# Antibody Fv replacements against a Ruminiclostridium acyl carrier-related protein

The target is the peptide maturation system acyl carrier-related protein from Ruminiclostridium, possibly a single domain of it.

Target sequence: MEREEVVKKLINMFNDMFNKKIDNTMSDEHYFSNKLGISPRELVYYFLEVETQYGVRIPEKCIADGSFCTINKTADILLSLN

Starting Fv, numbered sequentially along each chain: VH: QVQLKQSGPGLVAPSQSLSITCTVSGFSLTRYGVSWVRQPPGKGLEWLGVIYAFGATDYNSALKSRLTISKDNSKSQVFLKMNSLQSEDTARYYCASSYFLSFQLEYWGQGTSVTVSA VL: DVLMTQSPLSLPVSLGDQASISCRSSQSLLYKDGTNYLEWYLQKPGQSPKLLIYKASNRFSGVPNRFSGSGSGTDFTLKISRVEAEDLGVYYCFQSRYDPDTFGGGTKLEIK

Backbone model:
């Protein structure tokens, strides 16, 4: 599983779900920042979709410590599950 | 043995603040979110907001300016604070928990009856 | 806000009857993942609400199989195949797809 393909897929999912047009230059932006601008509720939906699309369960510890807060960090989590 | 136990004042003067503590046991606040719901006497249920397992909050927009939900994971406590109470805020206030990445309100506290009177 | 309309408001029954409660939402609760974010709660007299059904059709742990949920989109139904005395109280539907989360107005299940 290639990191660049994971990030590309996460960006596509984000744009489709939230009707946005972010790109790879925003992969280090916080989900709640002005640039990404989603709510905590929307982030829950995003992670549920990530679990579905990758066929995985994201460990609670990865979310509880806030380490998931960007697309790049979400990609790190997904790559670590394989 | 999931439990949510609530404490807080029962009678509040108009324009004052309400504070309710929800103490949880049988689960961790790092794995469960907690929502607040109120029920005016003889009426239905109104969702107030949630604090997620990851610490962020969402609020009912109609009440957002007066509402604060916070928690202390190490003490297993979730706090509701509501400012500028009016008679329309008289209700039974419940806390309720949702498992990780879920929205359904699985387990409920006993409720705290709050009366706002002059 | 999503308006949740329940019918009937009051449902008088005899013990052992089948009961059916309707909930209609002003917007579709069906999300892209195929999930309907619709729950049913029972509040017995003097008690806190308790979860019965989540995601439209899944019984929560400990809920008897005489309770079933169905529907999709904007129209949902809770059925009780054989009403028992412990089922009496007020039933609320609840949507969790849109902020703010909203409850229906309730349906009181009571003895004739």
């Amino acid at each position: 599983m290639e990191r660049e393909e994971v990030v590309k897929k996460l960006i596509n999912m984000f744009n489709d779900m939230f009707n946005k047009k972010i790109d790879n230059t925003m992969s280090d932006e916080h989900y709640f920042s002005n640039k990404l601008g989603i709510s905590p509720r929307e982030l829950v939906y995003y992670f549920l979709e990530v679990e579905t699309q990758y066929g995985v369960r994201i460990p609670e510890k990865c979310i509880a410590d806030g380490s998931f807060c960007t697309i790049n960090k979400t990609a790190d989590i997904l790559l670590s599950l394989n | 043995q999931v439990q949510l136990k609530q404490s807080g004042p029962g009678l509040v003067a108009p324009s004052q603040s309400l504070s309710i503590t929800c103490t949880v046991s049988g689960f961790s606040l790092t794995r469960y979110g907690v929502s607040w719901v109120r029920q005016p006497p003889g009426k239905g249920l109104e969702w107030l907001g949630v604090i997620y397992a990851f610490g962020a909050t969402d609020y009912n927009s109609a009440l957002k300016s007066r509402l604060t939900i916070s928690k202390d994971n190490s003490k297993s406590q979730v706090f509701l604070k509501m400012n500028s109470l009016q008679s329309e805020d008289t209700a039974r206030y419940y806390c309720a928990s949702s498992y990780f990445l879920s929205f359904q309100l699985e387990y409920w506290g006993q409720g705290t009856s709050v009366t706002v009177s002059a | 806000d999503v308006l949740m309309t329940q019918s009937p408001l009051s449902l008088p029954v005899s013990l052992g009857d089948q009961a059916s409660i309707s909930c209609r939402s002003s917007q579709s609760l069906l999300y892209k993942d195929g999930t309907n974010y619709l729950e049913w709660y029972l509040q017995k007299p003097g008690q806190s609400p308790k979860l019965l059904i989540y995601k439209a059709s899944n019984r929560f742990s400990g809920v008897p199989n005489r309770f079933s949920g169905s529907g999709s989109g904007t129209d949902f139904t809770l059925k009780i195949s054989r009403v028992e005395a412990e089922d009496l109280g007020v039933y609320y539907c609840f949507q969790s797809r849109y902020d703010p989360d909203t409850f229906g107005g309730g349906t009181k299940l009571e003895i004739k």

All structures and effects described here are computational predictions, not experimental measurements.

## Candidate 1: heavy D58H and heavy Y99L

Heavy D58H with heavy Y99L is predicted to be strongly deleterious relative to the starting Fv, the first parent. In CDR-H2, heavy D58 lies against target P40 and hydrogen bonds to the backbone of target R41. Histidine loses that bond and only grazes the proline. In CDR-H3, heavy Y99 brushes target R57 and E60, while leucine makes no lasting contact.

Elsewhere, heavy L101 leaves target V44 and F47, and the light R97 backbone loses its hydrogen bond to target Y45. The loss of the aspartate's bond is a plausible cause, but the two replacements are not separated here. Neither is kept.

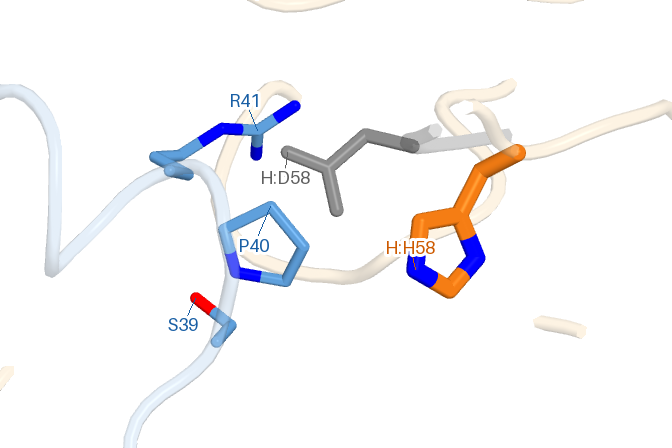
Heavy D58H near target S39, P40 and R41, with the old side chain in gray, the new one in orange and target residues in blue. Only one of the repeated predictions is pictured each time, with dashes for its possible hydrogen bonds; the text counts only contacts that most of the models share.

## Candidate 2: heavy Y99D and light K32R

The combination of heavy Y99D and light K32R is predicted to be neutral. Aspartate gives up the faint contacts of heavy Y99. In CDR-L1, light K32 hydrogen bonds to the backbone of target D16, whereas arginine forms a salt bridge with that aspartate and rests against target M17. Both effects may be small, or they may cancel. The parent stays.

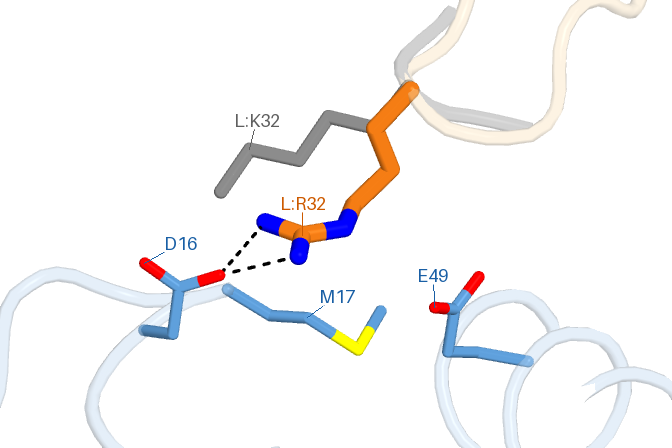
Light K32R beside target D16, M17 and E49.

## Candidate 3: heavy Y52D and light D101Y

With heavy Y52D and light D101Y, the modelled interaction gets much weaker. In the parent, heavy Y52 of CDR-H2 covers target P40 and V44, and light D101 of CDR-L3 forms a salt bridge with target R41. The candidate cannot be placed reliably on the target, so its new contacts are unknown.

One replacement puts a charge where a ring meets nonpolar surface, and the other removes a charge that complements an arginine. Either could explain the result, and both are discarded.

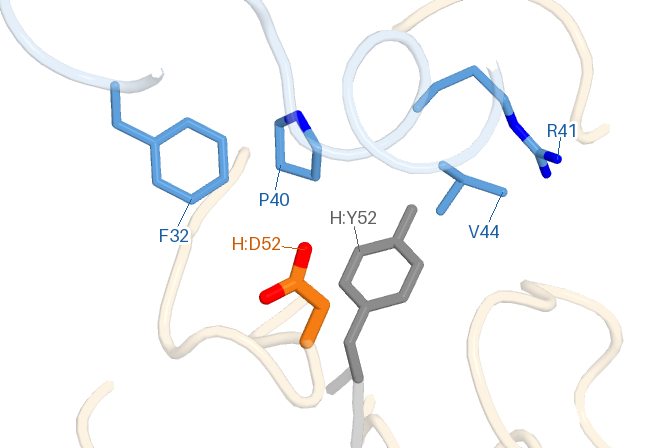
Heavy Y52D with target F32, P40, R41 and V44.

## Candidate 4: heavy F54L

On its own, heavy F54L is predicted to be strongly deleterious. This CDR-H2 phenylalanine spans a hydrophobic patch formed by target P40, V44, I63 and F68. Leucine reaches only target I63. Being nonpolar is evidently not enough here, and the patch probably needs the breadth of the ring. The parent keeps phenylalanine.

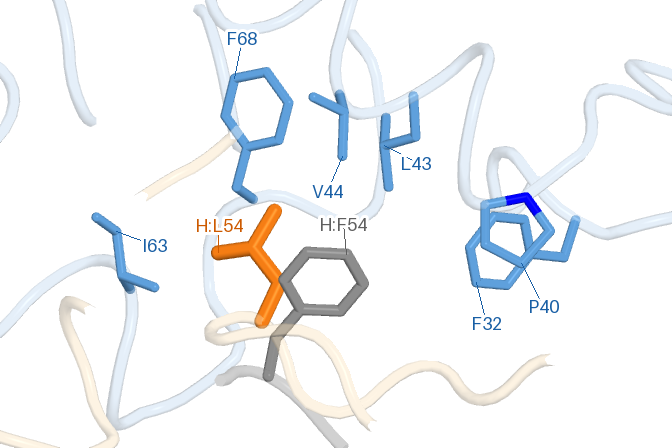
Heavy F54L among target F32, P40, L43, V44, I63 and F68.

## Candidate 5: heavy R31S and light K32R

Heavy R31S together with light K32R makes the modelled interaction stronger. In CDR-H1, heavy R31 lies along target E60 and forms a salt bridge with it, and the short serine offers a hydrogen bond instead. Light R32 again exchanges the lysine's backbone hydrogen bond for a salt bridge with target D16.

The ion pair with target E60 thus appears dispensable in this setting. Light K32R gives no net predicted gain in candidate 2, but its partner there differs, so neither replacement can take sole credit. This candidate becomes the parent.

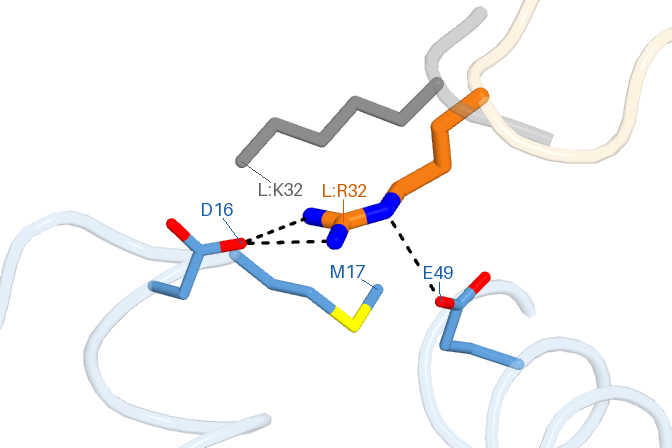
Light K32R with target D16, M17 and E49.

## Candidate 6: heavy F100I

The single replacement heavy F100I is predicted to be beneficial. In the current parent, this CDR-H3 phenylalanine contacts target F47, E60 and I63. Isoleucine lets go of target F47, keeps the other partners and adds target A64, which heavy F54 now reaches too.

The compact, branched side chain may fit better against this helical surface and let the neighbouring loop settle closer. Heavy I100 is carried forward.

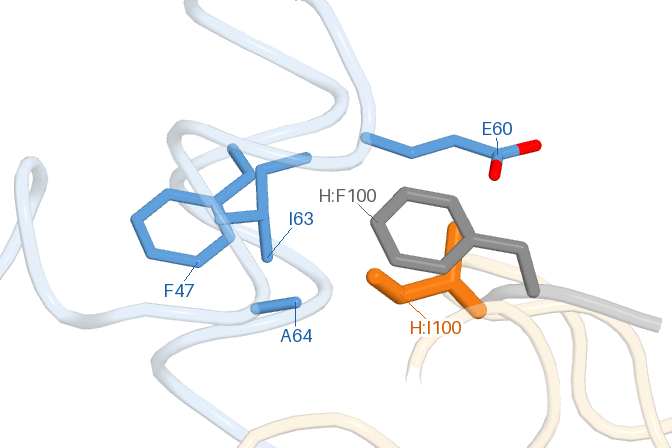
Heavy F100I beside target F47, E60, I63 and A64.

## Candidate 7: heavy F54Y and heavy F103L

Pairing heavy F54Y with heavy F103L weakens the modelled interaction sharply. Heavy F54 sits against target P40, V44, I63 and A64. Tyrosine instead hydrogen bonds to the backbone of target P40 and meets target L43, I63 and F68. In CDR-H3, heavy F103 covers target R41, V44 and Y45, of which leucine retains only Y45.

The added hydroxyl may shift the ring within its hydrophobic patch, and both positions lose target V44. Their shares of the penalty are unresolved, but the new hydrogen bond does not make up for it. The parent is unchanged.

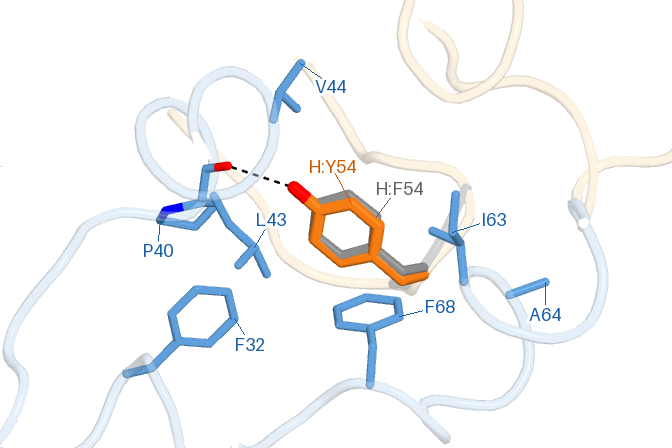
Heavy F54Y among target F32, P40, L43, V44, I63, A64 and F68.

## Candidate 8: heavy F103I

Heavy F103I alone is predicted to be deleterious. Isoleucine touches the same target residues as phenylalanine: R41, V44 and Y45. The differences lie elsewhere, as heavy Y52 gains a hydrogen bond to target R41 while heavy F54 and heavy I100 both lose target A64.

The local contacts do not explain the result. A side chain branched close to the backbone may seat the Fv slightly differently, at a cost to the packing around target A64. Heavy F103 stays.

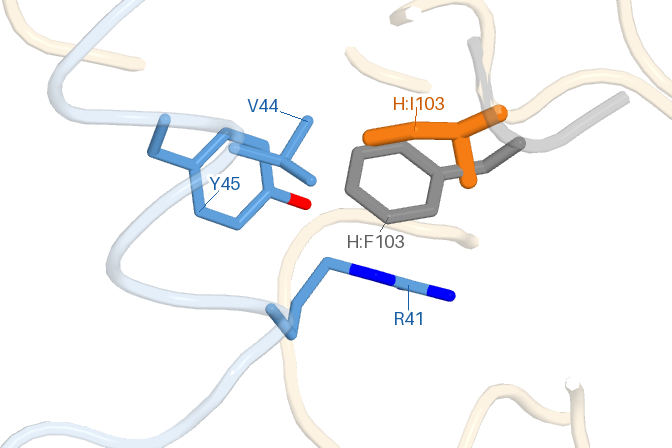
Heavy F103I against target R41, V44 and Y45.

## Candidate 9: heavy L101P and light R97L

For heavy L101P with light R97L, the prediction is strongly deleterious. Heavy L101 in CDR-H3 lies among target V44, F47, L48 and I63. Proline keeps target F47 and L48 and adds E60, but loses V44 and I63. In CDR-L3, light L97 preserves the backbone hydrogen bond to target Y45 and also leans against that residue.

Light Y31 and light R32 gain contacts, yet heavy S31 and heavy I100 lose target E60, and heavy F54 loses target V44. The short, rigid proline is the likelier cause, since it could reshape the loop, though it is not tested alone. Both replacements are dropped.

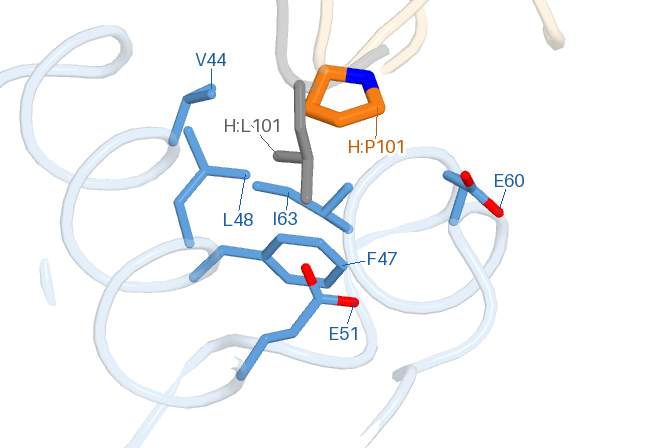
Heavy L101P with target V44, F47, L48, E51, E60 and I63.

## Candidate 10: heavy F103L and light Y37N

The modelled interaction is essentially unchanged by heavy F103L plus light Y37N. Leucine keeps the phenylalanine's contacts with target R41 and Y45 but loses V44. In CDR-L1, light Y37 rests against target Y45, and asparagine hydrogen bonds to it instead.

Heavy F54 and heavy I100 lose target A64, as in candidate 8. Possibly offsetting this, heavy Y52 bonds to target R41, light Y31 bonds to the target Y45 backbone, and light R32 reaches target E49. A ring at heavy 103 is therefore not essential in every context, which casts more suspicion on heavy F54Y in candidate 7. The parent is retained.

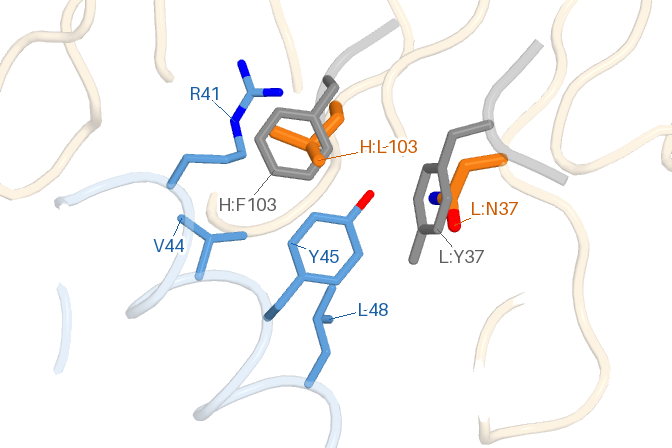
Heavy F103L and light Y37N around target R41, V44, Y45 and L48.

## Candidate 11: light Y37I

Light Y37I is predicted to be neutral. Isoleucine only skims target Y45, where tyrosine makes firm contact. Light R32 also loses target M17, and the light R97 backbone loses its bond to target Y45. That these losses carry no clear predicted cost suggests some tolerance on this side of the interface. The replacement is not adopted.

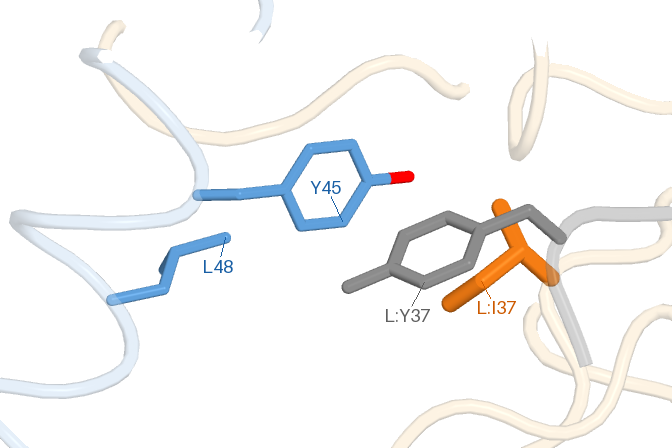
Light Y37I near target Y45 and L48.

## Candidate 12: heavy S102T and light Y98H

With heavy S102T and light Y98H, the modelled interaction gets stronger. Neither serine nor threonine at heavy 102, in CDR-H3, has a persistent target contact. Tyrosine and histidine at light 98, in CDR-L3, both just brush target R41.

The changes appear at other positions. Heavy F54 gains target L43, heavy L101 gains target E60, and light R97 settles against target Y45. Meanwhile heavy S31 loses its bond to target E60, heavy Y52 leaves target V44, and heavy D58 leaves target P40. Direct contacts do not account for the predicted gain, which may come from altered loop positioning. Both replacements enter the new parent.

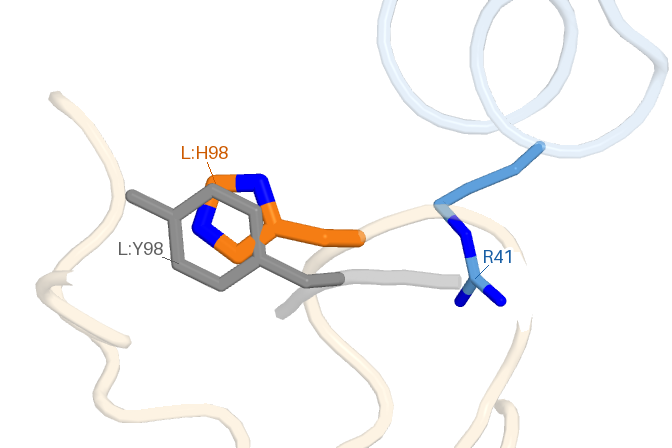
Light Y98H beside target R41.

## Candidate 13: light D99W

Replacement light D99W leaves the modelled interaction about level. In the parent, this CDR-L3 aspartate hydrogen bonds to target S39 and lies against target R41, forming a salt bridge with it. Tryptophan keeps only the packing against the arginine.

Heavy Y52 gains a hydrogen bond and packing with target R41 and regains target V44. However, heavy F54 loses target L43, heavy L101 loses target V44, and light Y31 loses target Y45. The rearranged contacts may roughly balance the old ones. Light D99 remains.

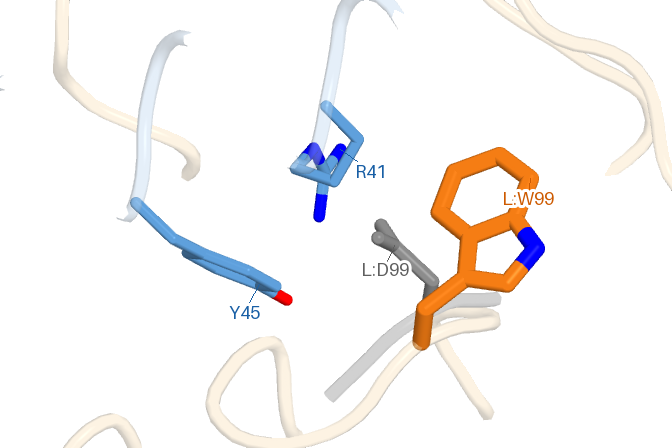
Light D99W with target R41 and Y45, with the old binder laid onto the new pose.

## Candidate 14: heavy I100F

Heavy I100F, which restores the starting residue, is predicted to be deleterious. Phenylalanine keeps target E60 and I63 but loses the isoleucine's contact with A64. Heavy F54 comes away from target P40 and L43, and heavy L101 from target E60, although heavy S31, Y52 and D58 recover earlier contacts.

This agrees with candidate 6: isoleucine is favored in both backgrounds, probably because its shape better suits the surface at target A64. The parent keeps it.

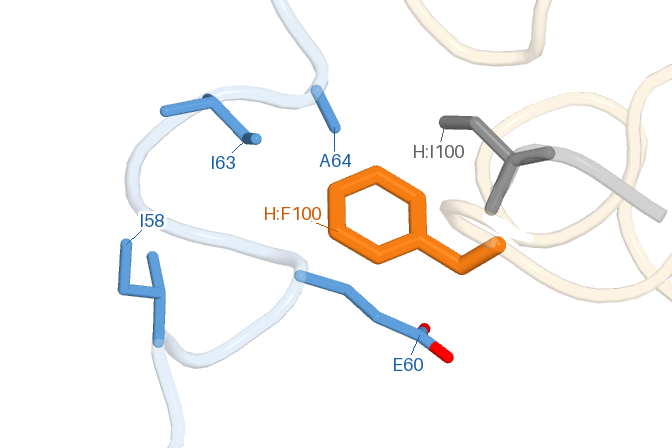
Heavy I100F with target I58, E60, I63 and A64.

## Candidate 15: heavy Y99L

Tested alone, heavy Y99L is predicted to be neutral. In this parent the tyrosine lies against target E60 and hydrogen bonds to it, while leucine holds no stable contact. That bond appears to contribute little. The result also points to heavy D58H as the likelier problem in candidate 1, although the parents differ. The replacement is not carried forward.

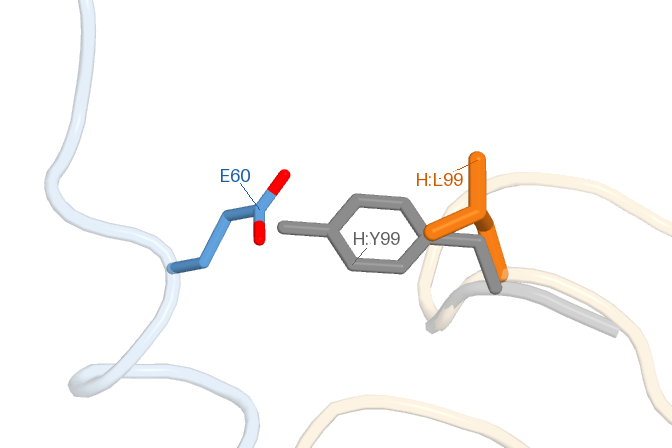
Heavy Y99L near target E60.

## The final design

Candidate 12 is the best design overall, with a confidently predicted interface and a much stronger modelled interaction than the starting Fv. It carries heavy R31S, F100I and S102T, and light K32R and Y98H.

Final sequence: VH: QVQLKQSGPGLVAPSQSLSITCTVSGFSLTSYGVSWVRQPPGKGLEWLGVIYAFGATDYNSALKSRLTISKDNSKSQVFLKMNSLQSEDTARYYCASSYILTFQLEYWGQGTSVTVSA VL: DVLMTQSPLSLPVSLGDQASISCRSSQSLLYRDGTNYLEWYLQKPGQSPKLLIYKASNRFSGVPNRFSGSGSGTDFTLKISRVEAEDLGVYYCFQSRHDPDTFGGGTKLEIK

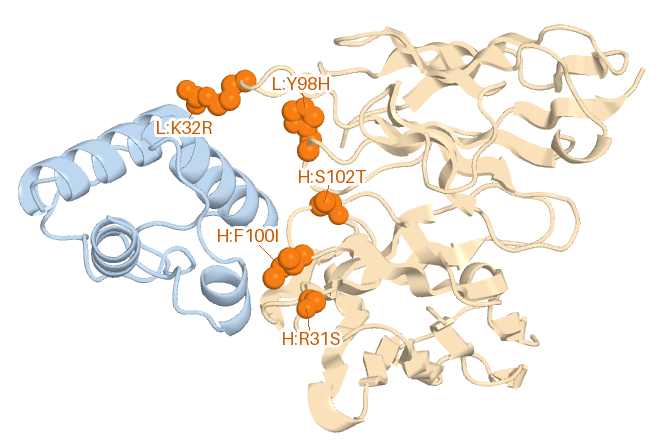
The whole final complex, with the target in pale blue, the binder in pale orange and side chains that differ from the start as orange spheres.

## What this target wants from a binder

The predictions favor close nonpolar packing on the helical surface formed by target P40, L43, V44, F47, L48, I63 and A64. The best-supported choices are phenylalanine at heavy 54 and the more compact isoleucine at heavy 100. Leucine at heavy 101 covers the same surface, and phenylalanine at heavy 103 links target R41, V44 and Y45, though leucine is tolerated there alongside light Y37N.

Around this core, the favored design places heavy Y52 against target P40, acidic light D99 and D101 at target R41, and basic light R32 at target D16. Backbone groups of light S96 and R97 bond to target R41 and Y45. Heavy 99, light 37 and light 99 each accept a very different side chain with little predicted effect, so a visible contact is not always an important one. Heavy S31, heavy T102 and light H98 are favored only as members of pairs.

The predictions argue against leucine at heavy 54, phenylalanine at heavy 100 and isoleucine at heavy 103. On evidence from pairs alone, they also discourage heavy Y52D, F54Y, D58H and L101P, and light D101Y. Overall, they favor a good fit to the hydrophobic surface over additional hydrogen bonds.